Reshaping a helical minibinder for a HeH/LEM domain

The starting design is a 69-residue minibinder that lays two helices against its target, a HeH/LEM domain. All structures and effects described here are computed, and none rests on a binding measurement.

Target sequence: MAILINRTNHAIFFGSTMLVPARPTEVVGKLTDIKKQYPGIASAMTNGLIESVTAKAAAEALSELASKTLEEIQAYAKEKGIDLTGKTTKEEMLAAVSGV

Starting binder: PSIEDLEGLVELAADSFLGHLAIYLASSGRTRRWAREEMKYYARQYRIYKRRLRRARRAAGQPDPDPDD

Predicted complex (target, then binder):
């Protein structure tokens, strides 16, 4: 199980996977297999667009997002290009930025 | 960036463009406008990487100036 973070401000697609900015996303398989199947992911990692992280680091990143105020979540989403259309509560916005 | 890296980045830009096109076609309002802007971004990235890739392939396909030295 690999965990990838999109370090850009633009959603990235490969196969059936969408990586929203900054959100840790679990991808089935070993990282080496993913890079072999999707050379674009290998290229993105070499160029700093995508980063692989540990489960602990991913959990810490999500916990940090959960501690933000509503205004901070909105600013974060705007900075990262995350669409909050139709989200009005902190819980809804947090879910959108954290990948639930 | 190597030819392989550029090929990967072109593919990723194309996949990302198509992913956002699917969202654009299935959405309205703010989400549709957002998807349109993402499509424009990835169309630009695709063109940039494709141009670089063509240049890198030409450079690699030029006659080797002296491979036996």
């Amino acid at each position: 199980m690999a965990i990838l973070i999109n370090r850009t401000n633009h959603a990235i697609f490969f196969g059936s996977t969408m990586l929203v900015p900054a959100r840790p996303t679990e991808v089935v398989g070993k990282l080496t297999d993913i890079k072999k199947q999707y050379p674009g992911i290998a290229s993105a990692m070499t160029n700093g667009l995508i980063e692989s992280v540990t489960a602990k680091a991913a959990a810490e990143a999500l916990s940090e997002l959960a501690s933000k105020t509503l205004e901070e979540i909105q600013a974060y989403a705007k900075e990262k290009g995350i669409d909050l259309t139709g989200k009005t509560t902190k819980e809804e916005m947090l879910a959108a930025v954290s990948g639930v | 960036p190597s030819i392989e890296d550029l090929e990967g980045l072109v593919e990723l830009a194309a996949d990302s463009f198509l992913g956002h096109l699917a969202i654009y076609l299935a959405s309205s309002g703010r989400t549709r406008r957002w998807a349109r802007e993402e499509m424009k971004y990835y169309a630009r990235q695709y063109r940039i990487y494709k141009r670089r890739l063509r240049r890198a392939r030409r450079a690699a396909g030029q006659p080797d100036p002296d491979p036996d030295d």

On the binder's first helix, Asp5 and Leu9 meet target Ser43, Leu12 rests on Ile12 and Gly40, and Ser16 and His20 reach the strand bearing Phe13. Its second helix faces two target loops, with Glu38, Tyr41 and Tyr42 around His10 and Ala11, and Arg30, Thr31 and Trp34 near Gly81, Asp83 and Thr85. Each variant is built on the running best, initially this design. Replacements always refer to the binder.

Q: Binder Gly8 grazes target Pro39, Gly40 and Ser43, while His20 rests on Ala11 and Phe13. Is predicted binding lower or higher after G8N and H20K?

A: Much lower. No reliable binding arrangement emerges. Asparagine may crowd the space glycine leaves, or lysine may suit the nonpolar patch poorly.

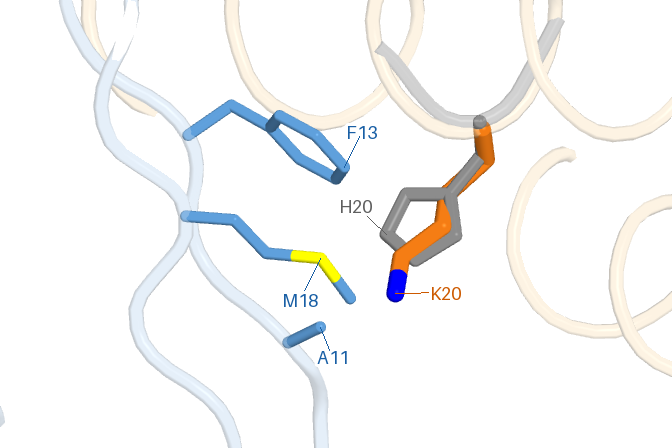
H20K overlaid on the earlier pose near target Ala11, Phe13 and Met18, with the old side chain gray, the new orange and the target blue. These views use one predicted model apiece and draw its polar contacts as dashes; some don't hold up in repeat predictions, and the text doesn't count them.

Q: Binder Gly19 brushes target Phe13, and Tyr42 lies against His10 and Ala11, hydrogen-bonding to their backbone. Are G19V and Y42F a predicted gain, loss or wash?

A: A large loss, with no dependable pose. Phenylalanine lacks tyrosine's hydrogen-bonding hydroxyl and valine adds bulk, so either could be responsible.

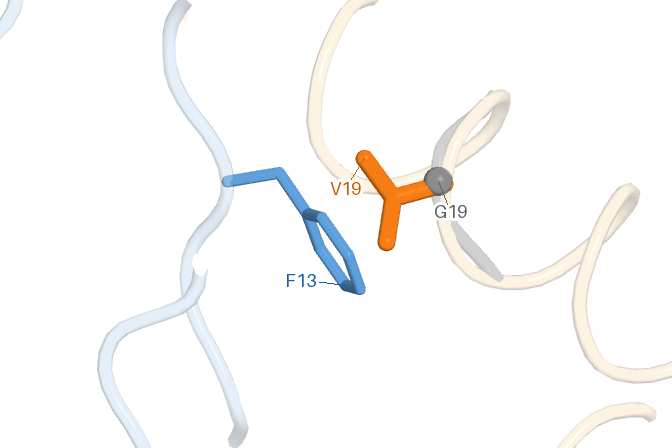
G19V overlaid on the earlier pose beside target Phe13.

Q: Binder Gly19 skims target Phe13, and Arg30 leans on Thr85. Is the G19L, R30Q variant expected to bind more tightly than the running best?

A: No, far more weakly, and its placement is uncertain. A second setback involving Gly19 hints at limited room beside Phe13.

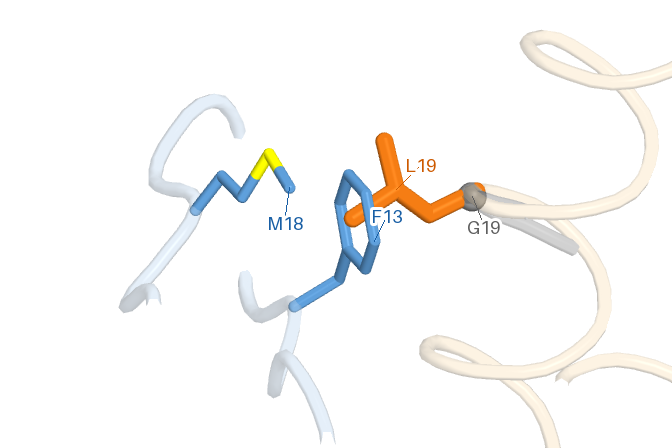
G19L overlaid on the earlier pose near target Phe13 and Met18.

Q: Binder Leu9 sits against target Ser43, and Asp15 just reaches Phe13. Which way does predicted binding move with L9F and D15N?

A: Sharply downward, with no convincing pose. The rigid ring may fit poorly against the target helix, though the lost charge could also matter.

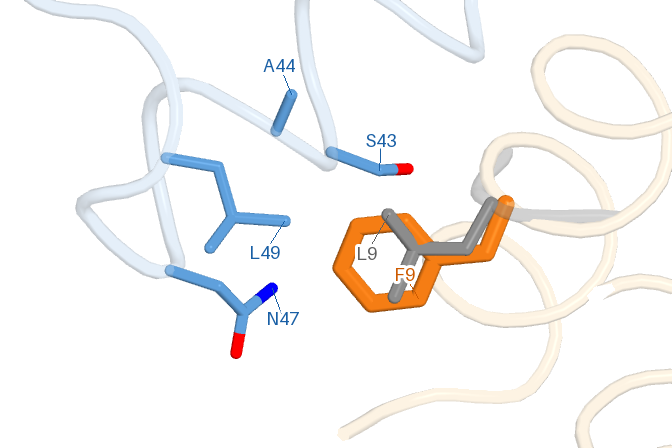
L9F near target Ser43, Ala44, Asn47 and Leu49.

Q: Binder Leu9 contacts target Ser43, while Glu38 lies against His10 and hydrogen-bonds to it. Do L9P and E38P lower or raise predicted binding?

A: They lower it greatly, leaving the binder without a clear position. Proline lacks the backbone NH that helices depend on, so both helices may be distorted.

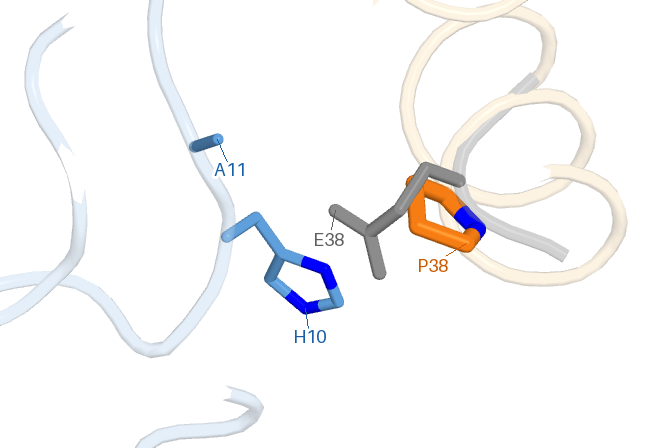
E38P overlaid on the earlier pose near target His10 and Ala11.

Q: Binder Tyr41 rests on target His10, and Tyr42 bonds to the His10 and Ala11 backbone. Do Y41F and Y42L model as a gain, loss or wash?

A: A loss. Phe41 keeps its contact with His10, but Leu42 makes no lasting contact. The missing backbone hydrogen bonds are the likelier cause.

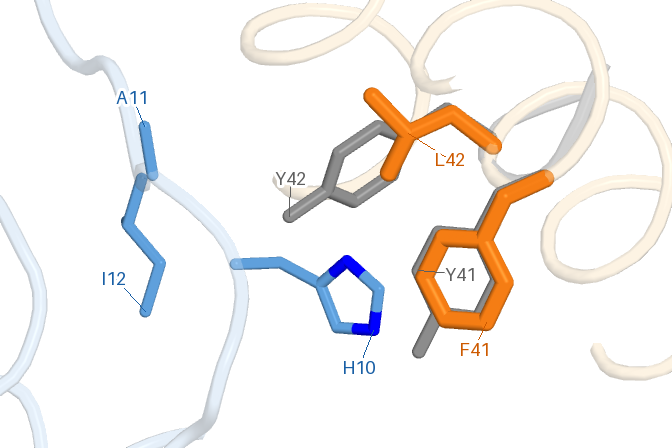
Y42L and Y41F near target His10, Ala11 and Ile12.

Q: Binder Leu9 meets target Ser43, and Leu12 nestles against Ile12 and Gly40. Do L9F and L12M give tighter predicted binding?

A: No, much weaker, without a trustworthy pose. L9F is again under suspicion, although flexible methionine may also fill Leu12's place less snugly.

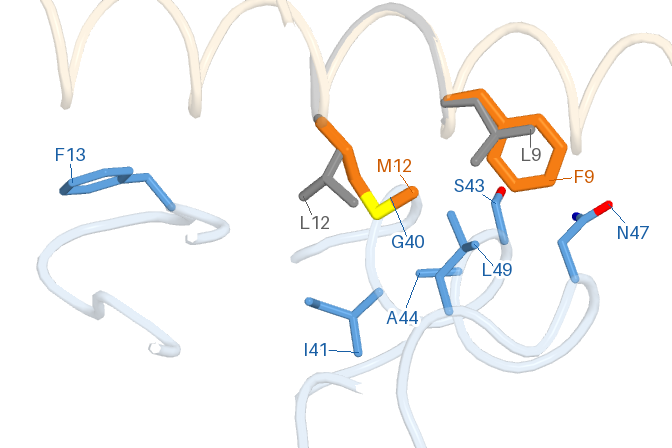
L12M and L9F overlaid on the earlier pose near target Phe13, Gly40, Ser43 and Ala44.

Q: Binder Leu9 and Arg30 lean on target Ser43 and Thr85, respectively. Where does predicted binding go with L9D and R30T?

A: Downward. Asp9 hydrogen-bonds to Ser43, but Thr30 has no stable contact and the binder shifts. Binder Asp5 loses its backbone bond to Ser43, and Glu38 its packing on His10. One new hydrogen bond apparently cannot offset this rearrangement.

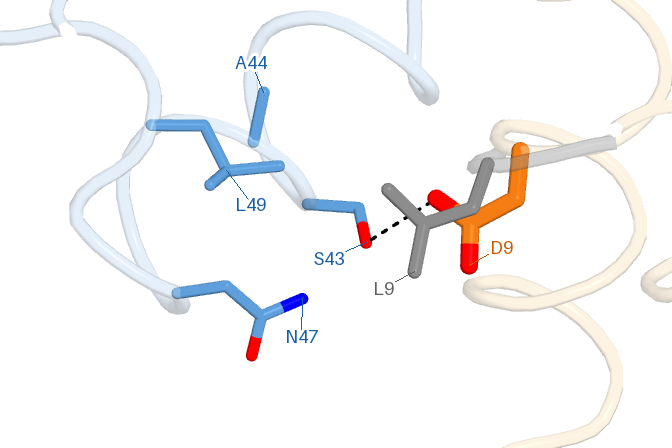
L9D near target Ser43, Ala44, Asn47 and Leu49.

Q: Binder Ala22 has no consistent target contact, and Arg30 rests on target Thr85. Is predicted binding lower or higher after A22R and R30A?

A: Higher, and this variant becomes the running best. Arg22 grazes Phe13, while Ala30 still meets Thr85, suggesting that a long charged side chain is unnecessary there. The contacts don't reveal which replacement helps.

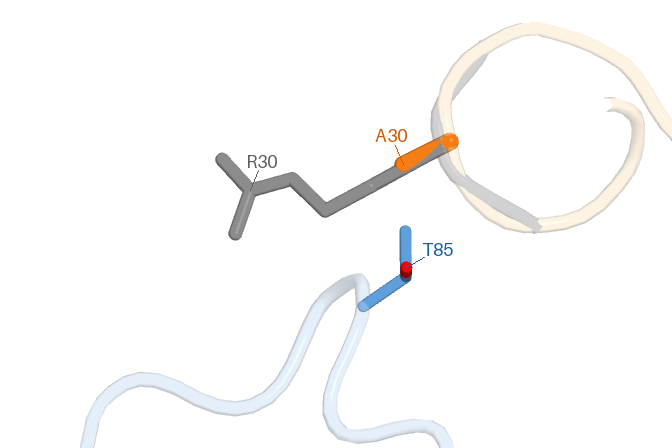
R30A beside target Thr85.

Q: Binder Glu11 brushes target Pro39 and Gly40, and Tyr42 bonds to the His10 and Ala11 backbone. Are E11R and Y42V a predicted gain, loss or wash?

A: A loss. Neither new residue holds a target contact. Like leucine, valine has no polar group to offer that backbone, which may explain the decline.

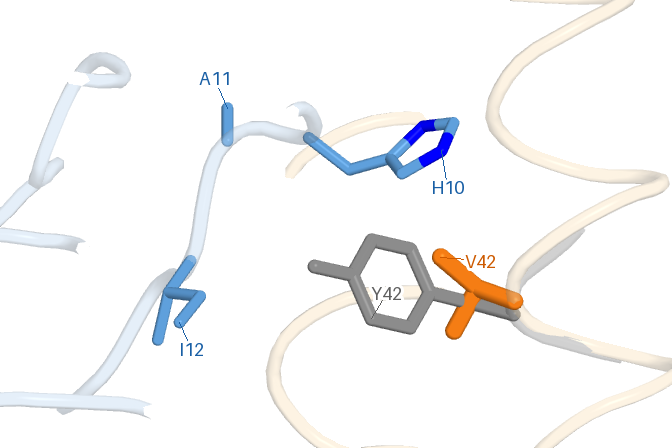
Y42V near target His10, Ala11 and Ile12.

Q: Binder Trp34 hydrogen-bonds to the backbone of target Gly81 and lies on Asp83, while Tyr41 covers His10. Is the W34F, Y41A variant expected to bind more tightly?

A: No, far more weakly. Phe34 loses steady contact, Ala41 hardly reaches His10, and binder Tyr42 stops packing on Ala11. Shrinking two aromatic side chains probably removes too much contact surface.

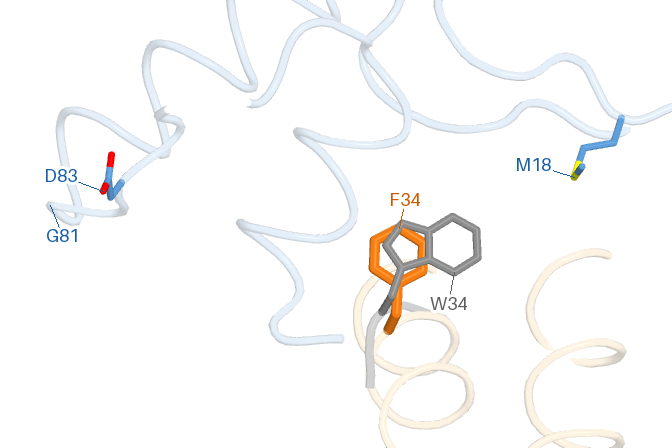
W34F near target Met18, Gly81 and Asp83.

Q: Binder Glu11 skims target Pro39 and Gly40, and Ala30 touches Thr85. How does predicted binding respond to E11Y and A30S?

A: It is essentially unchanged, so the running best stays. Tyr11 finds no regular partner, Ser30 grazes Asp83, and binder Trp34 loses its bond to Gly81. That bond alone may therefore not be decisive.

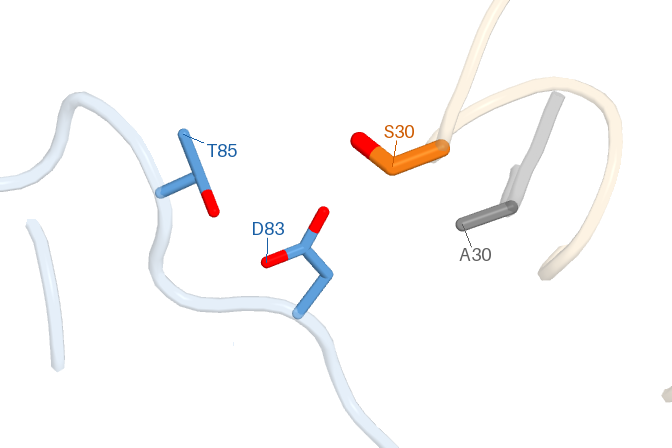
A30S near target Asp83 and Thr85.

Q: Binder Glu11 lightly touches target Pro39 and Gly40, and Ser16 hydrogen-bonds to the Phe13 backbone. Is predicted binding lower or higher with E11M and S16L?

A: Much lower, with no reliable pose. Since position 11 appears to tolerate tyrosine, suspicion falls on Leu16, which is bulkier than serine and lacks its hydroxyl.

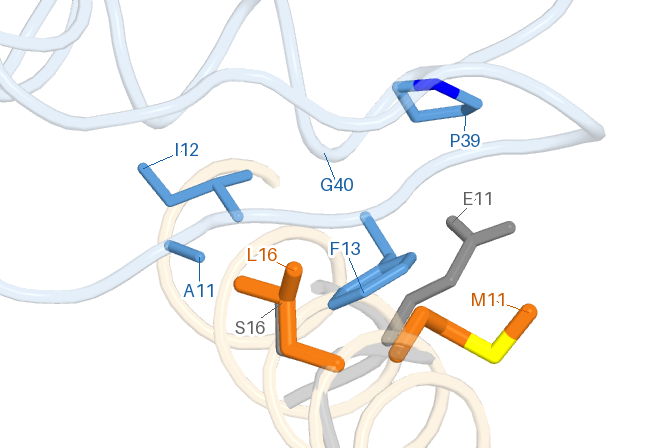
S16L and E11M overlaid on the earlier pose near target Phe13, Pro39 and Gly40.

Q: Binder Glu4 just reaches target Ser43, and Glu38 hydrogen-bonds to His10. Do E4Q and E38R come out as a predicted gain, loss or wash?

A: A large loss, with the binder's position unresolved. Arginine reverses the charge and cannot accept hydrogen bonds as glutamate does, making it the likelier cause.

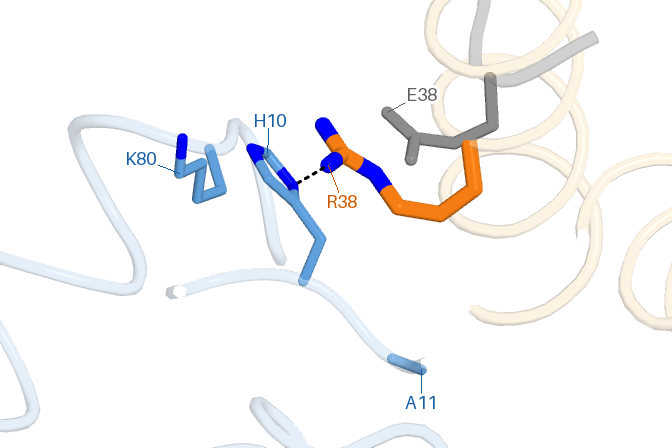
E38R near target His10, Ala11 and Lys80.

Q: Binder His20 rests on target Ala11 and Phe13, and Tyr42 bonds to the His10 and Ala11 backbone. Is the H20A, Y42H variant predicted to bind more tightly?

A: Yes, and it becomes the running best. Ala20 only brushes Phe13, His42 keeps a hydrogen bond to the Ala11 backbone, and binder Glu38 gains one there too. Smaller side chains may let this loop settle closer, though neither replacement can be credited alone.

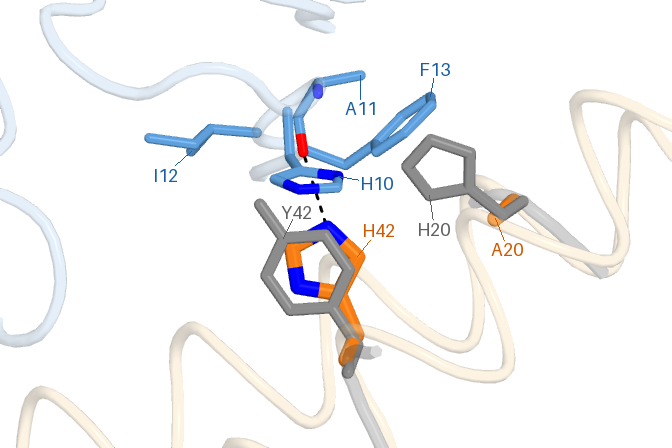
Y42H and H20A near target His10, Ala11, Ile12 and Phe13.

Q: Binder Gly19 grazes target Phe13, and Tyr41 lies on His10. Which direction does predicted binding take with G19Y and Y41N?

A: Steeply downward, with no dependable pose. Tyrosine may overcrowd position 19, while asparagine gives up the ring against His10.

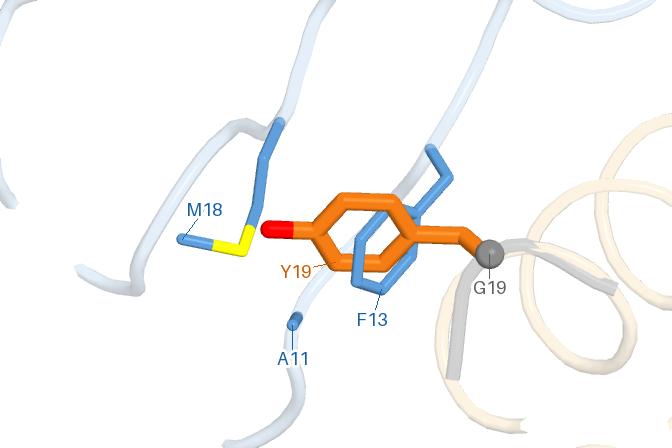
G19Y overlaid on the earlier pose near target Ala11, Phe13 and Met18.

The best design overall carries H20A, A22R, R30A and Y42H. It is predicted to bind far better than the start, with a confidently modelled interface in which binder Ile23 now rests on target Phe13 and Trp34 on Ala11.

Final binder: PSIEDLEGLVELAADSFLGALRIYLASSGATRRWAREEMKYHARQYRIYKRRLRRARRAAGQPDPDPDD

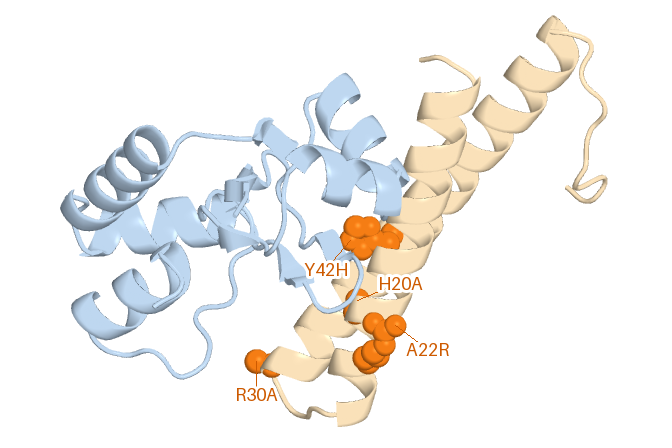
The final complex, with the target pale blue, the binder pale orange and the changed side chains as orange spheres.

What does this target want? With replacements always paired, single-position lessons remain inferences. Around target His10 and Ala11, the predictions favor glutamate at binder position 38, an aromatic ring at 41 and a hydrogen-bonding ring at 42, where histidine features in the best design. Tryptophan at 34 bridges Ala11 and Gly81.

Along the first helix, they favor leucines at 9 and 12 against target Ser43, Ile12 and Gly40, with Asp5 bonding to Ser43. Near target Phe13, they favor serine at 16 for the backbone bond, glycine at 19, alanine at 20 and nonpolar Ile23. Position 30 can be small. The predictions argue against bulk at 16 or 19, purely nonpolar side chains at 42, charge reversal at 38 and proline within the helices.